Biochemist: The target is a nuclear transport factor 2 family protein from Streptomycetaceae, possibly a single domain of it.

Target sequence: MADTGLDAVDCLDITDACNRMALYIDHHRWDDLGALFTDVIDRDYTGIFGGEPETITREAFIARAAGRMPNFAATQHLVSGHIAAGSGDEATCTAQVQASHYLPTTTGGSMWTCGGQYDLRLVRTRGTWLISSVTATQCWATGNFEVMRIAMGMN

Starting minibinder: SRHLSPEEKKQHEEEEEQIKQYSKEILSLAPEEKKPDLKFILGFLMPVLDQSPANPENAREQAQSIRRYVERRLPDLSPEIKERFDKIFEILS

Co-folded model of the target and the binder:
């Protein structure tokens, strides 16, 4: 049986970083969002959007979010059930996610919602936990695909 | 365990390869100006297939939603492209 290897303050800080990532995306707080990440990020959103996993700069990751998220009238990423683990200056965080996307349309409904999880890797640098890897896995989705196509496919 | 027998896993891999091939053909046939929209739509289809062994009803519902979008909002696609979408949606049904 392995210990988590993290003290309580570390677990709170890691959980906070995950929560802030979701909040800053929904509120378009791009500078704050960027501050949560290492300079280079491993990103795997293939479980939601297809394609391939990638290694990209923080700036490219933020630019992609900033080009897509404002196209919705609103989004809400609810995260919970955080499980943090790690040792030394390396950690992971898994969280359940339910993300709702709202865009009024003329047909089919105004919502698209997906449920799944985040799997994060984090590194501690100078006392601060930074996210170095994000994997997003979709378990289900419901609602009107047109919401996603209009808002996400325009860019 | 994965919940897939060896035969089911092989079938799933074949379906994955078929959808990848039809997607490639759709993009090859598409006018350049339509390729970004089509690439985005096609990108959503692989996650639908990947979740289908574990959550087949939800995967089917997602496929139907994408199908309705294609039929309503892209009515001017060539017959050759529509045929390939029909093949993909048969696999995902």
């Amino acid at each position: 049986m392995a210990d988590t290897g993290l003290d309580a303050v570390d677990c709170l800080d890691i959980t906070d970083a995950c929560n802030r990532m979701a909040l800053y995306i929904d509120h378009h707080r791009w500078d704050d969002l960027g501050a949560l990440f290492t300079d280079v990020i491993d990103r795997d959103y293939t479980g939601i959007f297809g394609g391939e996993p990638e290694t990209i700069t923080r700036e490219a990751f933020i630019a992609r979010a900033a080009g897509r998220m404002p196209n919705f009238a609103a989004t809400q990423h609810l995260v919970s059930g955080h499980i943090a683990a790690g040792s030394g200056d390396e950690a992971t965080c898994t969280a359940q996610v339910q993300a709702s996307h709202y865009l009024p349309t003329t047909t089919g409904g105004s919502m698209w919602t997906c449920g799944g999880q985040y799997d994060l890797r984090l590194v501690r640098t100078r006392g601060t936990w930074l996210i170095s890897s994000v994997t997003a896995t979709q378990c289900w989705a419901t609602g009107n695909f047109e919401v996603m196509r209009i808002a996400m496919g325009m860019n | 365990s994965r919940h897939l027998s060896p035969e089911e896993k092989k079938q799933h891999e074949e379906e994955e390869e078929q959808i990848k091939q039809y997607s490639k053909e759709i993009l090859s046939l598409a006018p350049e100006e339509k390729k970004p929209d089509l690439k985005f739509i096609l990108g959503f289809l692989m996650p639908v297939l990947d979740q289908s062994p574990a959550n087949p009803e939800n995967a089917r519902e997602q496929a139907q939603s994408i199908r309705r979008y294609v039929e309503r909002r892209l009515p001017d696609l060539s017959p050759e492209i529509k045929e390939r979408f029909d093949k993909i949606f048969e696999i995902l049904s």

Structural biologist: All the structures and binding effects we discuss are computational predictions, not measurements.

Biochemist: The first trial is N58I, in the binder's third helix. What happens?

Structural biologist: It is predicted to weaken binding. N58 lies against the target's W140 and hydrogen-bonds to the backbone of A141. The variant has no reliable bound pose, but isoleucine cannot make that bond, so the small amide probably matters.

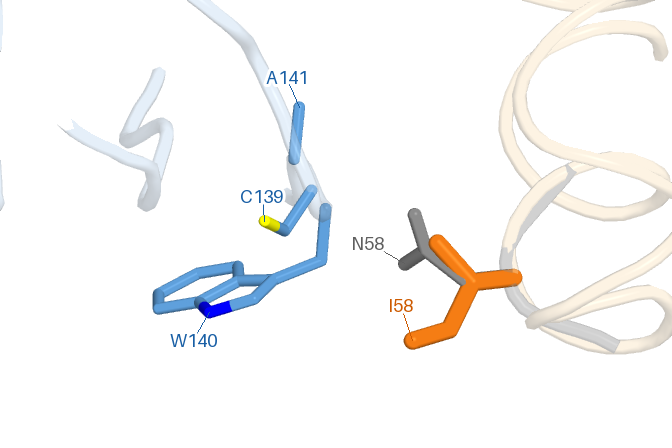
N58I, overlaid on the earlier pose near target C139, W140 and A141, with the old side chain gray, the new one orange and target residues blue. Dashes in these pictures mark polar contacts in a single prediction; only those that persist from model to model count as bonds in the text.

Biochemist: And F44Y, in the second helix?

Structural biologist: That is a poorer predicted binder. F44 nestles among the target's F49, W112, F145 and M148, whereas the tyrosine variant cannot be placed with any certainty. This hydrophobic cluster seems to suit phenylalanine's exact shape and lack of polarity.

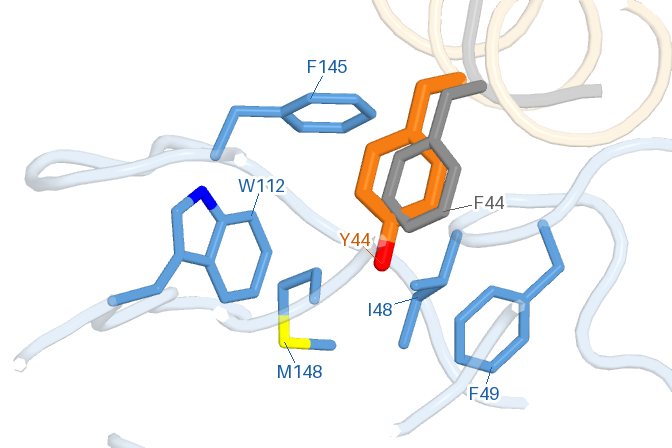
F44Y with target I48, F49, W112, F145 and M148.

Biochemist: What about F40N, one turn earlier?

Structural biologist: It is expected to hurt. The ring of F40 covers target F145, M148, R149, M152 and G153. The model finds no convincing complex with asparagine, which is likely too small and polar for that largely greasy surface.

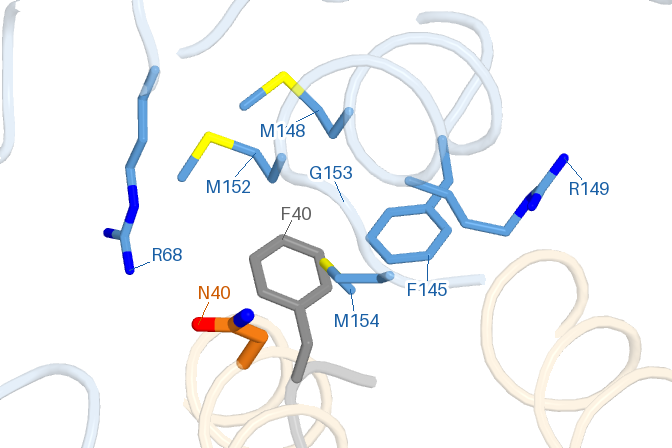
F40N with target F145, M148, R149, M152 and neighbouring residues.

Biochemist: How does S65N fare, in the third helix?

Structural biologist: It is expected to be a weaker binder. S65 hydrogen-bonds to the target backbone at G143 and F145. Asparagine is polar too, yet gives no dependable pose, perhaps because it is too long for so close an approach.

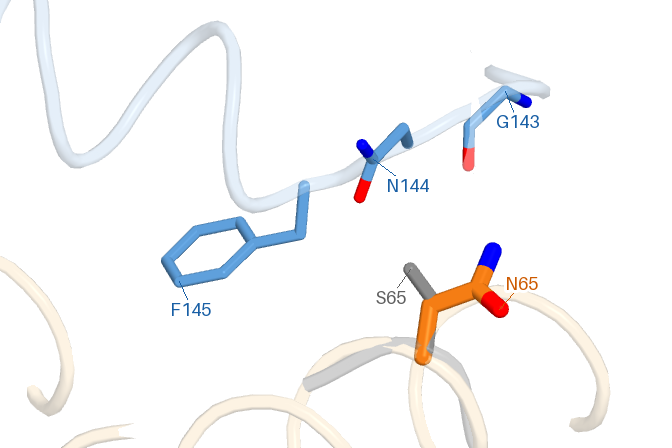
S65N, overlaid on the earlier pose, with target G143, N144 and F145.

Biochemist: And S65G?

Structural biologist: This is also predicted to weaken binding, with the binding mode unresolved. Glycine cannot crowd anything, so smallness alone seems insufficient. It removes the hydroxyl that reaches the target backbone, and it tends to loosen helices.

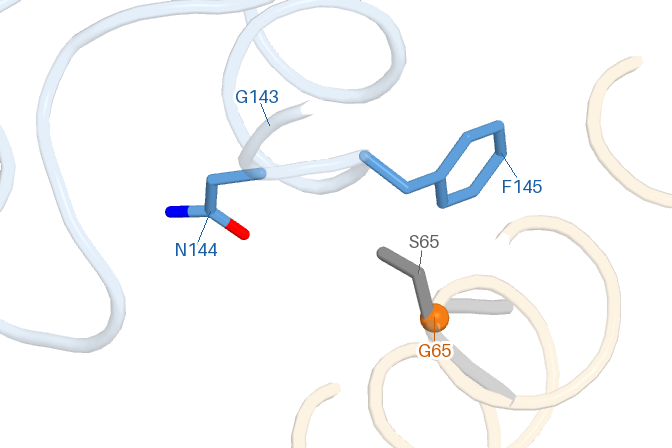
S65G, overlaid on the earlier pose, with target G143, N144 and F145.

Biochemist: What does I66F do next door?

Structural biologist: It makes a poorer predicted binder. I66 rests on the target's F145, as do the binder's F40, I41 and F44. The variant yields no trustworthy arrangement, and I suspect there is too little room for another ring.

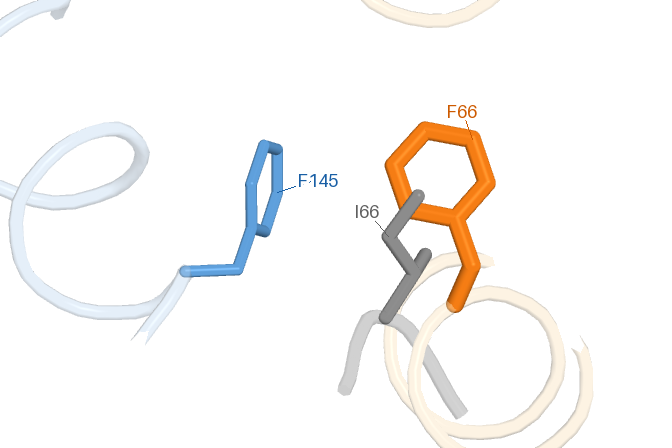
I66F with target F145.

Biochemist: Back at binder position 58, what about N58E?

Structural biologist: The substitution is expected to hurt, and its pose is uncertain. Glutamate is longer than asparagine, charged and normally unable to donate a hydrogen bond, so it may not reproduce the fit against target W140 and A141.

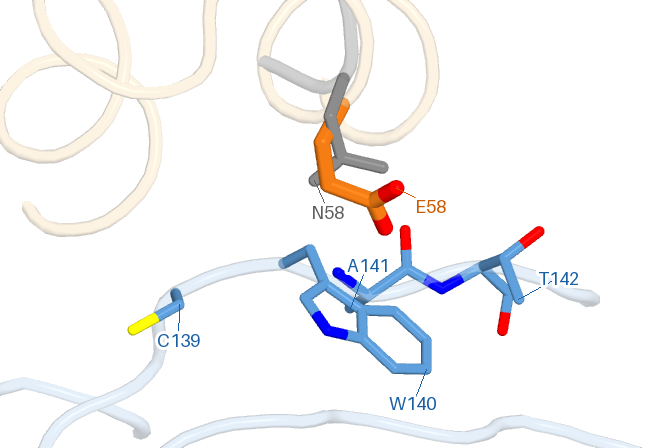
N58E, overlaid on the earlier pose, with target C139 through T142.

Biochemist: And N55W, in the loop between the binder's second and third helices?

Structural biologist: It is predicted to weaken binding. N55 hydrogen-bonds to the backbone of target C139. No clear complex emerges with tryptophan, so I cannot tell whether the cause is a lost bond, added bulk or a disturbed loop. The starting sequence remains the working design.

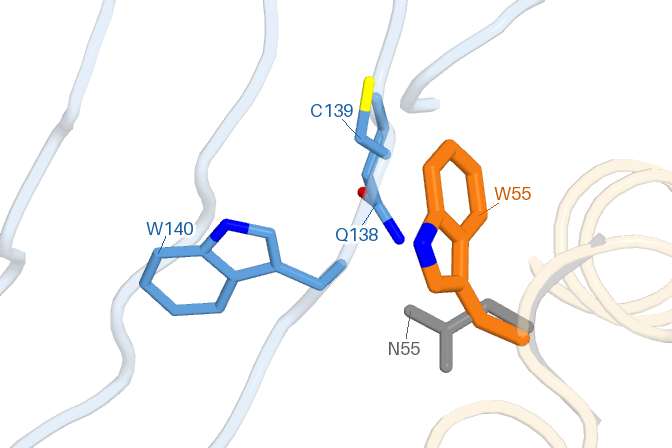
N55W, overlaid on the earlier pose, with target Q138, C139 and W140.

Biochemist: How does Y69D come out, in the third helix?

Structural biologist: It is expected to be a much stronger binder, and becomes the working design. Y69 lies against target F145, E146 and R149, hydrogen-bonding to the arginine. Aspartate still touches F145 and R149 and now forms a salt bridge with R149, which plausibly outweighs having the negative E146 nearby.

Other contacts shift too. The binder's E61 gains packing and a hydrogen bond with target T142, and its Q51 meets target Q138. Salt bridges from binder D37 to target R149 and binder R73 to target E146 disappear. The benefit may therefore come partly from the interface resettling.

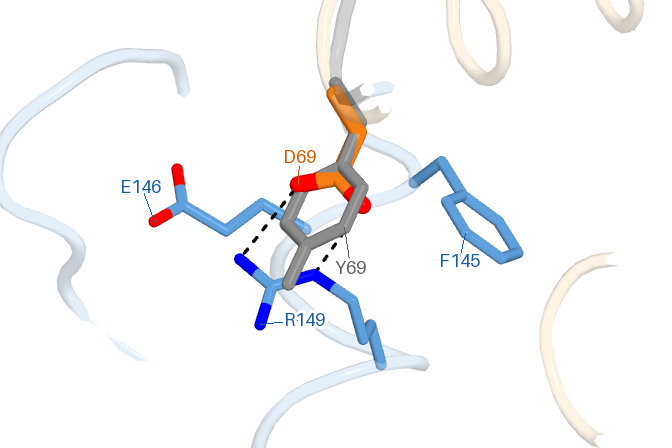
Y69D with target F145, E146 and R149.

Biochemist: What happens with E61L on that design?

Structural biologist: It is predicted to weaken binding sharply. E61, in the third helix, both touches and hydrogen-bonds to target T142. Leucine could offer packing but no hydrogen bond, and the variant has no credible pose, which suggests the polar contact matters.

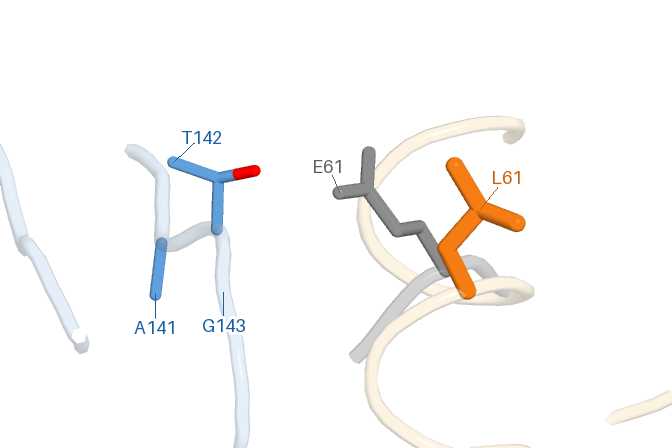
E61L with target A141, T142 and G143.

Biochemist: And F44M?

Structural biologist: A far poorer predicted binder. In the working design, F44 sits against target F49, W112 and F145. Methionine is hydrophobic but flexible, and leaves the docking uncertain. Taken with tyrosine, this points to a site that prefers a flat, wholly nonpolar ring.

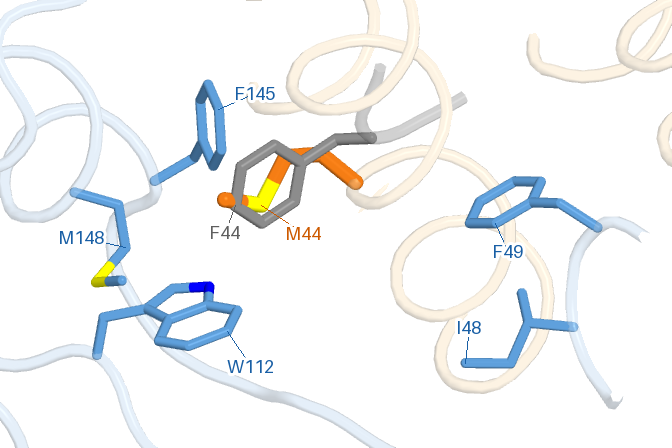
F44M with target I48, F49, W112, F145 and M148.

Biochemist: What about S65V?

Structural biologist: It is expected to hurt considerably, with no well-defined complex. Valine puts a branched, nonpolar group where serine bonds to the backbone of target G143 and F145. Asparagine, glycine and valine all lack that compact hydroxyl, the likeliest common explanation.

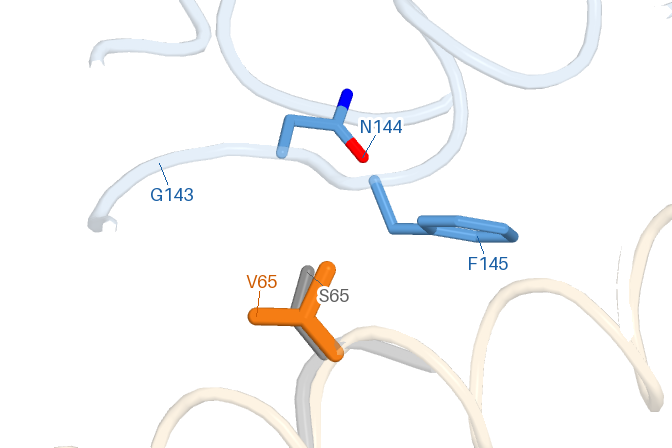
S65V, overlaid on the earlier pose, with target G143, N144 and F145.

Biochemist: How does D37T do, in the second helix?

Structural biologist: It is predicted to strengthen binding, and joins Y69D in the working design. D37 by now only grazes target R149. Threonine instead lies against target M154 and N155 and hydrogen-bonds to the backbone of N155, while the binder's R73 regains its salt bridge with target E146. A methyl and a hydroxyl seem more useful at this edge than a charge without a close partner.

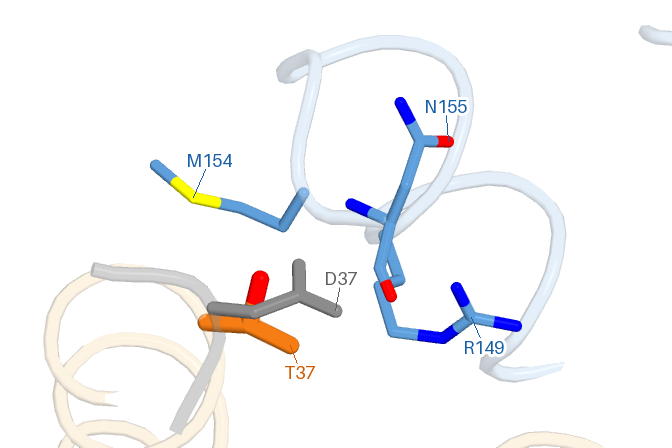
D37T with target R149, M154 and N155.

Biochemist: And Q51L, further along that helix?

Structural biologist: Predicted binding is essentially unchanged, so the working design keeps glutamine. Q51 touches target Q138, whereas leucine touches C139. One packing contact apparently substitutes for another, with no special need for the amide.

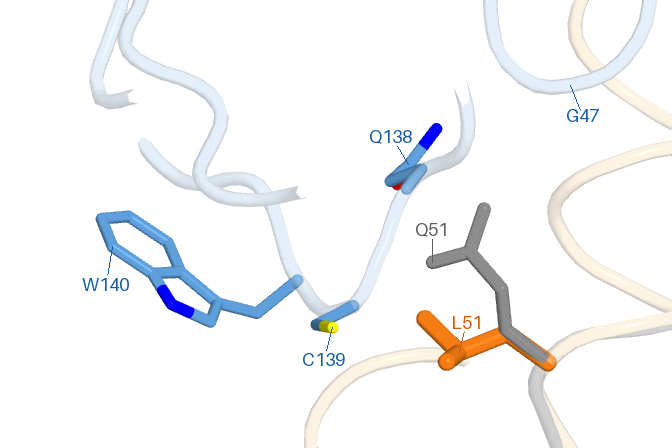
Q51L with target G47, Q138, C139 and W140.

Biochemist: What does R73N do, in the third helix?

Structural biologist: It is expected to help, and is carried forward. R73 hydrogen-bonds to target T106 and T107, lies along E146 and R149, and forms a salt bridge with E146. Asparagine merely brushes T107, E146 and R149, so new contacts do not explain the result. The arginine does sit close to the like-charged R149, and relieving that repulsion may be worth more than the bonds given up.

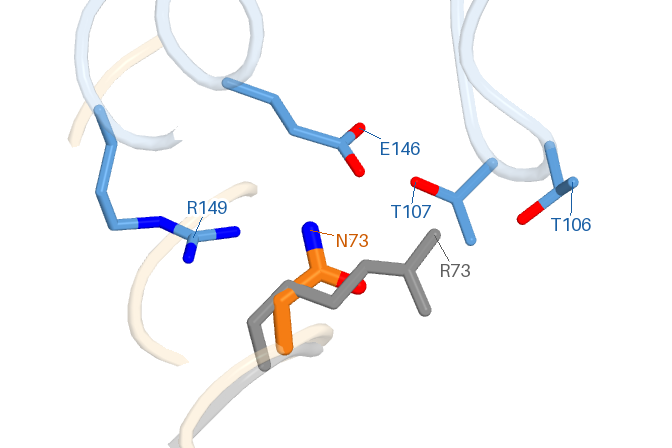
R73N with target T106, T107, E146 and R149.

Biochemist: And N58H?

Structural biologist: It is expected to be a much weaker binder, and cannot be positioned reliably. Histidine can donate a hydrogen bond, but its ring is bulkier and oriented differently. With isoleucine and glutamate, this suggests that the spot beside target W140 and A141 needs asparagine's particular size and bonding geometry.

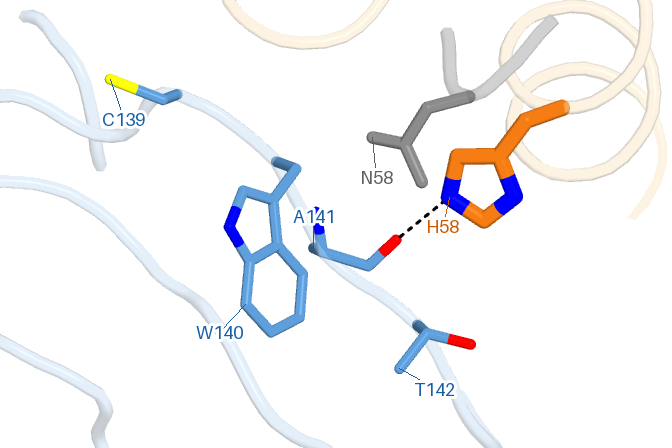
N58H with target C139 through T142.

Biochemist: What about Q51Y?

Structural biologist: It is a poorer predicted binder and is not kept. Q51 now touches target Q138 and C139, and tyrosine extends that to W140. However, hydrogen bonds from binder E61 to target T142 and binder Q62 to target Q138 are lost. Since leucine is tolerated, the larger ring may be nudging the third helix out of place.

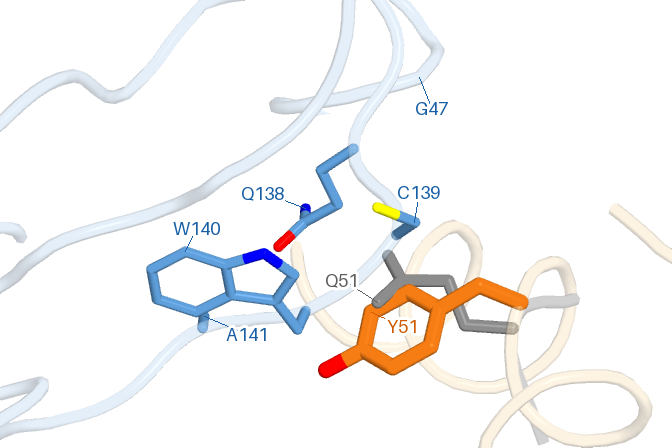
Q51Y with target G47 and Q138 through A141.

Biochemist: Which design comes out best overall?

Structural biologist: The one combining Y69D, D37T and R73N. It is a far better predicted binder than the start, with a confidently modelled interface.

Final sequence: SRHLSPEEKKQHEEEEEQIKQYSKEILSLAPEEKKPTLKFILGFLMPVLDQSPANPENAREQAQSIRRDVERNLPDLSPEIKERFDKIFEILS

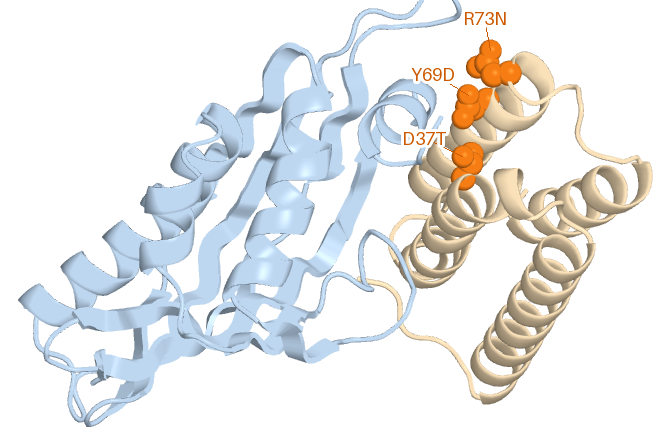
The final complex, with the target pale blue, the binder pale orange and side chains that differ from the start as orange spheres.

Biochemist: So what does this target want from a binder?

Structural biologist: The predictions favor a hydrophobic core around target F145, supplied by the binder's F40, I41, F44 and I66. Keep phenylalanine at 40 and 44 and isoleucine at 66, as every replacement tried there is expected to hurt.

Beside that core, they favor precisely fitting polar groups: binder N58 and S65 reaching the target backbone, and E61 meeting target T142. The binder's Q62 and G43 also hydrogen-bond, to target Q138 and G50 respectively, though neither is tested.

Around target R149, they favor aspartate at binder position 69 for a salt bridge, and a short, neutral asparagine at 73. Threonine suits 37, although its partners vary: in the final model it touches target R149 and bonds to the backbone of G153. Binder position 51 accepts glutamine or leucine.

They disfavor new aromatic bulk at binder positions 51, 55, 58 and 66, the loss of the hydroxyl at 65, and arginine at 73, next to the target's own positive charge.